The target is an NYN domain-containing protein from Bacteria candidate phyla.

Target sequence: MNAPAPKNIAYIDGANLHKSISALGWKLDYRVFRRWLEQKYGVEAVYIFIGLIPAQRSLYLRLQEYGYVLVYKEVTYDGEGRVKGNCDADLVLKVTQDYYEGRIAQAILVASDGDYSSLVAFLKEKRVFRTLLSPSNNCSFLLRKLNIPIVYLNMLRGKLEKKNP

Starting minibinder sequence: QRARGRSSRRIPRDAERVLIDFARRVLLRRVRRAAGGSSSAARRGSARVEAALERLRRRAPRMTLLQFMRALRRLFRQV

All structures and binding effects described here are computed, not measured.

The binder is first changed by L19A/F22W. Its Leu19 rests against target Val92, Leu93 and Thr96, and its Phe22 against Asp88, Ala89, Val92 and Asp115. What follows for predicted binding is severe impairment, so the starting design remains the current lead. The variant cannot be placed reliably on the target. Lost hydrophobic contact or crowding by tryptophan could be responsible.

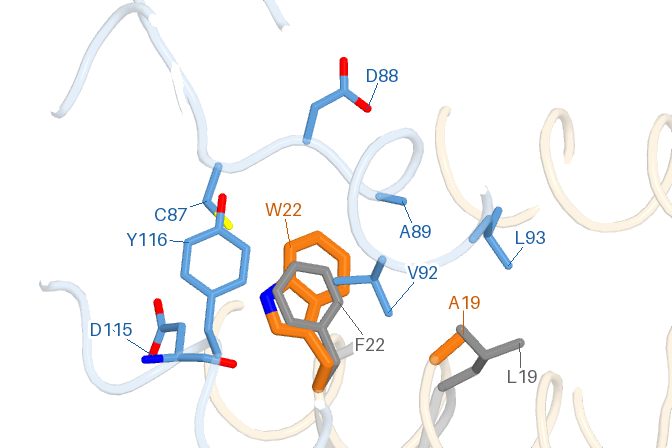
L19A/F22W, with old side chains gray, new ones orange and target residues, including Val92, Leu93 and Asp115, blue. In every panel, a dashed line is a polar contact in that particular model; only those that persist from model to model count as bonds in the text.

L72R replaces a leucine in binder helix 4 that only grazes target Leu93. This variant is predicted to be a much weaker binder and is dropped. Again no reliable pose emerges, perhaps because a charge in hydrophobic surroundings disturbs the binder's fold or the interface.

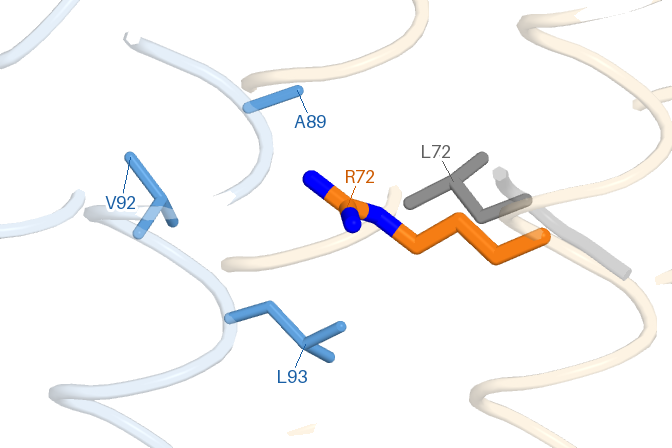
L72R near target Ala89, Val92 and Leu93.

R2G removes a side chain in binder helix 1 that has no lasting contact with the target. The swap is expected to leave the binder about equally good, and it is not kept. Glycine makes no stable contact either, which suggests the position lies outside the interface.

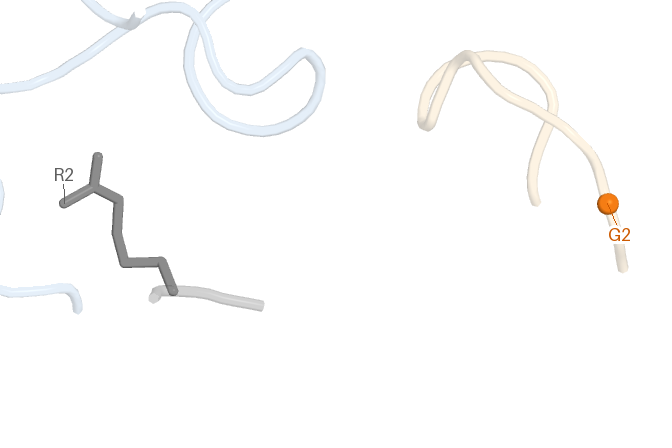
R2G, with the old binder overlaid on the new pose and no target residue close enough to draw.

V18A shortens a valine in binder helix 2 that sits against target Leu119 and Phe122. With this swap, the modelled binder holds the target more loosely, so valine stays. Alanine merely brushes target Ser118, and binder Asp14 loses contact with Phe122. A methyl group is probably too small to cover this hydrophobic patch.

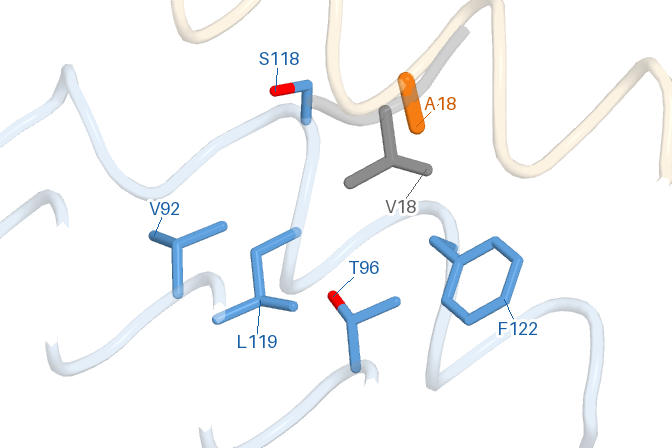
V18A near target Ser118, Leu119 and Phe122.

The binder is next changed by R2T/G5W. Its Arg2 is free of the target, while Gly5 lightly touches target Glu101. The prediction is no net effect, and the current lead stands. Thr2 stays unengaged and Trp5 leans on target Tyr100, but binder Ser7 loses its backbone hydrogen bond to Glu101. Gain and loss may cancel.

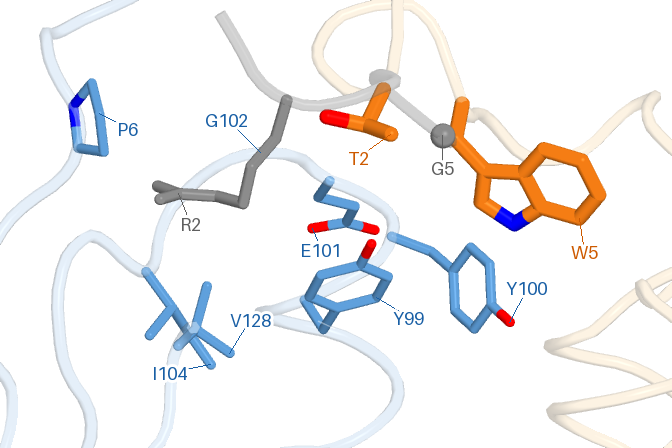
R2T/G5W, with target Tyr99, Tyr100 and Glu101.

G5S puts a small polar side chain on the same glycine beside target Glu101. As a variant of the current lead, it is predicted to be about equally effective and is set aside. Serine only skims target Tyr100, probably too lightly to matter.

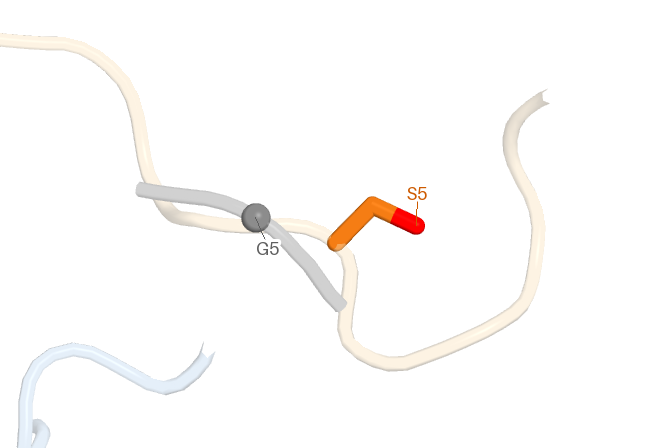
G5S, with the old binder superposed on the new pose and no target residue within drawing range.

G5R places a positive charge at that position, near the negative target Glu101. Swapping it in leaves computed binding much the same, so glycine stays. The arginine hardly reaches Glu101, a reminder that neighbouring opposite charges do not guarantee a salt bridge.

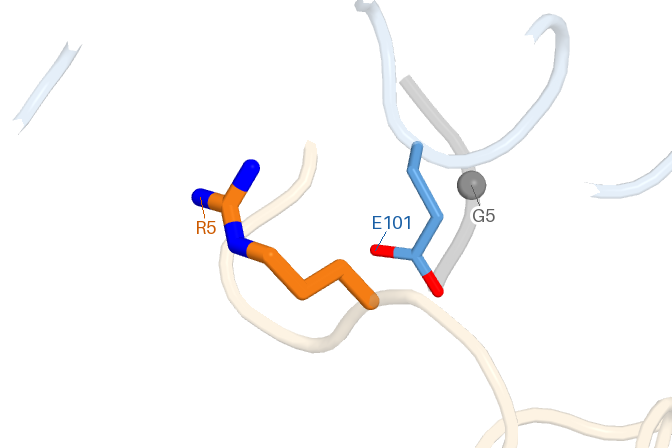
G5R and target Glu101, with the old binder overlaid on the new pose.

F22L removes the binder's aromatic ring from among target Asp88, Ala89, Val92 and Asp115. Once it is made, the binder is predicted to bind far more loosely, and the swap is discarded. Leucine keeps Val92 but otherwise meets target Ser118 and Leu119, while binder Val26 loses Asp115. The flat phenyl ring likely fills this site in a way that branched leucine cannot.

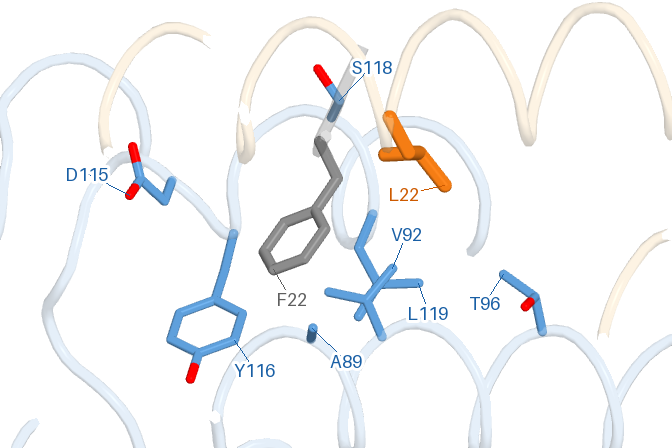
F22L among target Ala89, Val92, Asp115, Ser118 and Leu119.

A15G/V18I alters binder Ala15, which lies against target Tyr100, and Val18, against Leu119 and Phe122. No net effect on binding is predicted, and neither swap is kept. Gly15 makes a backbone hydrogen bond to Tyr100, and Ile18 contacts target Ser118 and Phe122. Both swaps may be neutral, or they may offset each other.

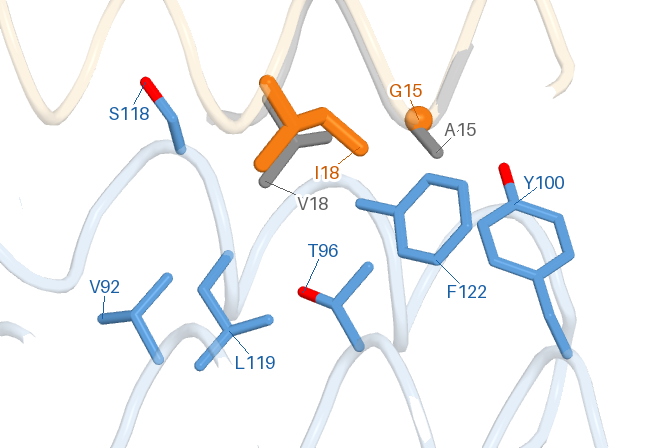
A15G/V18I near target Tyr100, Ser118 and Phe122.

R6M/S7L replaces two binder residues that engage target Glu101, Arg6 by packing and Ser7 by hydrogen bonds. This variant is predicted to be a stronger binder and becomes the current lead. Met6 settles against target Tyr100 and Leu7 against Gln97 and Glu101, while binder Val18 gains contact with Ser118. Nonpolar packing along this target helix may be worth more than exposed hydrogen bonds, which compete with water, though neither swap can be credited alone.

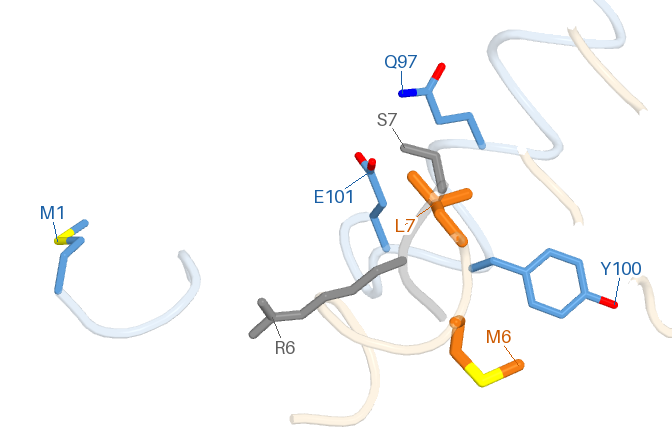
R6M/S7L beside target Gln97, Tyr100 and Glu101.

A3L/R30I changes binder Ala3, which rests on target Glu101, and Arg30, which just reaches Asp88. Swapping in the pair is expected to leave a weaker binder, so it is dropped. Neither new side chain holds a contact with the target, and either loss could explain the decline.

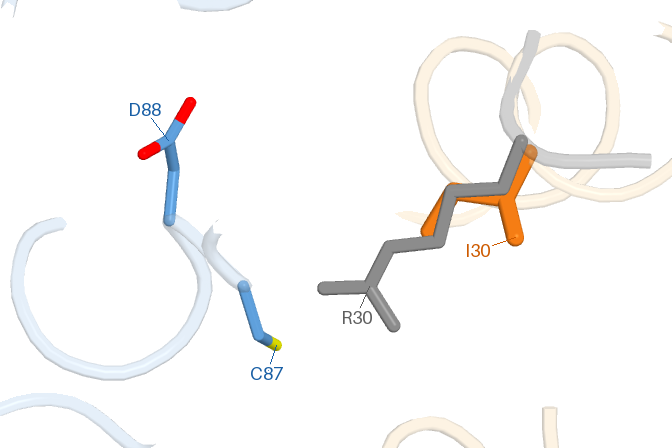
R30I near target Cys87 and Asp88.

D21A/V26A trims two residues of binder helix 2. Asp21 hydrogen-bonds to target Ser118, and Val26 lies against Asp115. With both swaps, the modelled binder binds more tightly and becomes the current lead. The alanines touch the target only lightly, but binder Arg29 and Arg30 gain salt bridges to target Asp113 and Asp88, respectively. Binder Val18 gains a backbone hydrogen bond to Ser118 while losing Leu119, and Phe22 loses target Tyr116. Less bulk and less negative charge plausibly let the helix seat better on this acidic surface.

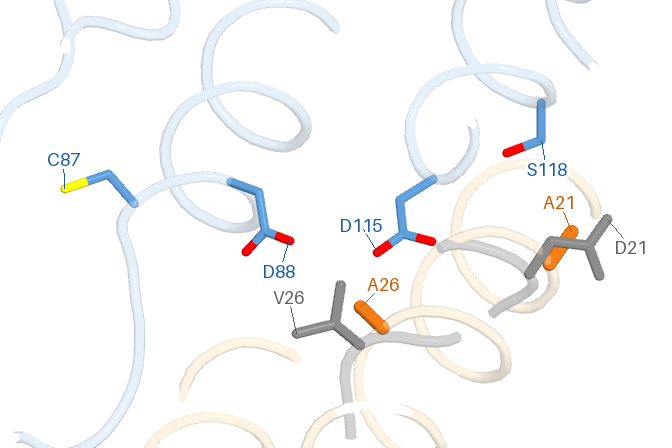
D21A/V26A near target Asp88, Asp115 and Ser118.

The binder is then changed by V18L/L65V. Its Val18 now engages target Ser118 and Phe122, and Leu65 in helix 4 presses on Tyr100. What follows is a predicted impairment, and the pair is rejected. Leu18 adds contact with target Leu119 but lacks the backbone hydrogen bond to Ser118, while Val65 scarcely reaches Tyr100. Either swap could be the cause.

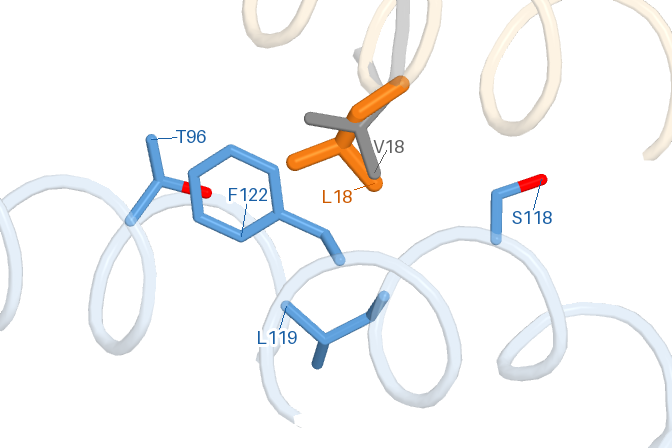
V18L among target Ser118, Leu119 and Phe122.

A15F/L19I enlarges binder Ala15, next to target Tyr100, and reshapes Leu19, next to Leu93 and Thr96. The variant is computed to be a far weaker binder and is not kept. Ile19 retains those neighbours and Phe15 meets Thr96 and Tyr100. Despite some added packing elsewhere, binder Asp14 loses its hydrogen bond to Tyr100, Arg30 its salt bridge to Asp88, and Arg73 its contact with Leu93. The bulky ring may wedge the surfaces out of alignment, although Ile19 could contribute.

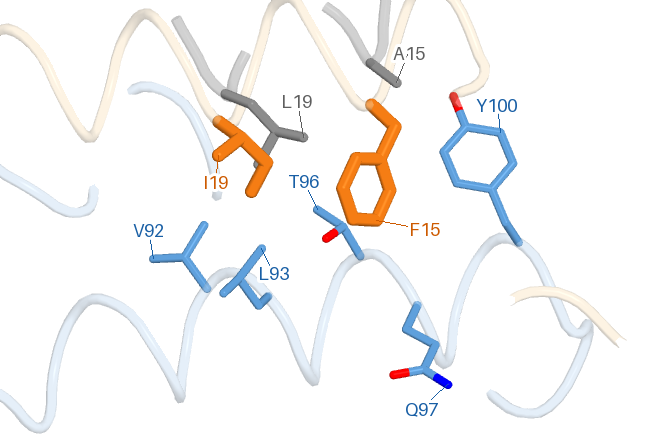
A15F/L19I near target Leu93, Thr96 and Tyr100.

D14L/L65Q affects two binder residues around target Tyr100. Leu65 lies against it, while Asp14 hydrogen-bonds to it, contacts Phe122 and forms a salt bridge with Lys126. These swaps are expected to leave a much weaker binder, so the current lead stands. Leu14 touches both aromatic residues without the polar bonds, and Gln65 turns to target Leu93 and Gln97. The pose shifts, parting binder Met6 from Tyr100 and Leu7 from Gln97. One or both original residues probably help position the binder.

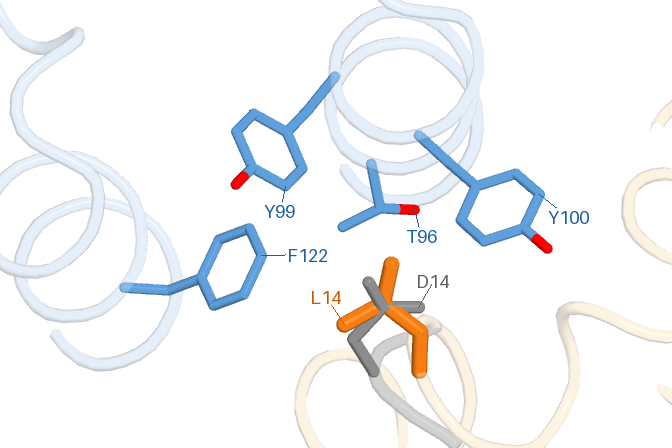
D14L near target Tyr100 and Phe122, with the old binder overlaid on the new pose.

V18M lengthens the binder side chain facing target Ser118 and Phe122. With methionine there, the binder is predicted to bind more tightly and becomes the current lead. Met18 keeps both contacts and the backbone hydrogen bond to Ser118, and also reaches target Leu119. Its flexible, unbranched chain seems to fit well enough to outweigh losses elsewhere: binder Asp14 gives up its hydrogen bond to Tyr100, and Leu19 its packing against Leu93 and Thr96.

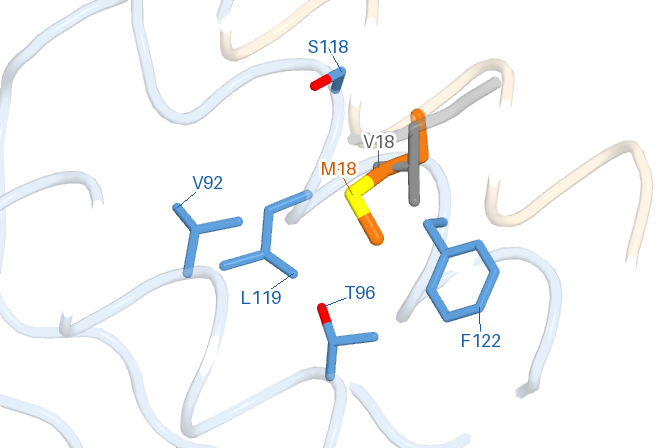
V18M among target Ser118, Leu119 and Phe122.

The binder is changed by A3R, where its alanine rests on target Glu101. No net effect on binding is predicted, so alanine stays. Arg3 only grazes Glu101. A salt bridge appears between binder Arg73 and target Asp90, and the contacts do not explain why it brings no benefit.

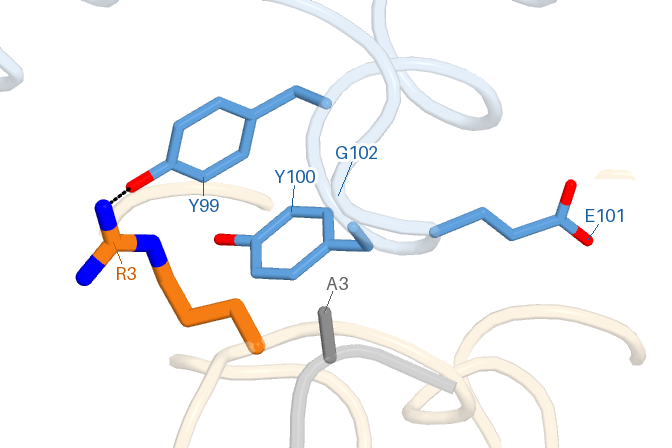
A3R near target Tyr100 and Glu101.

The best design overall carries R6M/S7L/V18M/D21A/V26A. It is predicted to bind far better than the starting design, with a confidently modelled interface.

Final sequence: QRARGMLSRRIPRDAERMLIAFARRALLRRVRRAAGGSSSAARRGSARVEAALERLRRRAPRMTLLQFMRALRRLFRQV

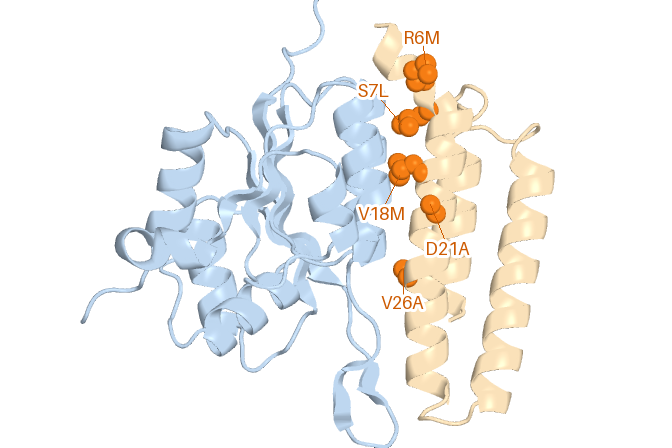
The final complex, with the target pale blue, the binder pale orange and side chains that differ from the start as orange spheres.

Against this target, the predictions favor a hydrophobic centre on binder helix 2. Phenylalanine suits position 22, against target Ala89 and Val92, and methionine suits position 18, across Ser118, Leu119 and Phe122. Around target Gln97, Tyr100 and Glu101, they favor nonpolar binder residues: Met6 and Leu7 as a pair, alongside the retained Leu65 and a small residue at position 15.

Matching charges surround that centre. Binder Asp14 pairs with target Lys126, while Arg25, Arg29 and Arg30 meet the acidic patch of target Asp88, Asp113 and Asp115. Nearby, alanines at binder positions 21 and 26 are favored together.

The predictions disfavor alanine at binder position 18, leucine at 22 and arginine at 72. They also disfavor L19A/F22W, A3L/R30I, V18L/L65V, A15F/L19I and D14L/L65Q, though only as pairs. The swaps tried at binder positions 2 and 5 make little predicted difference.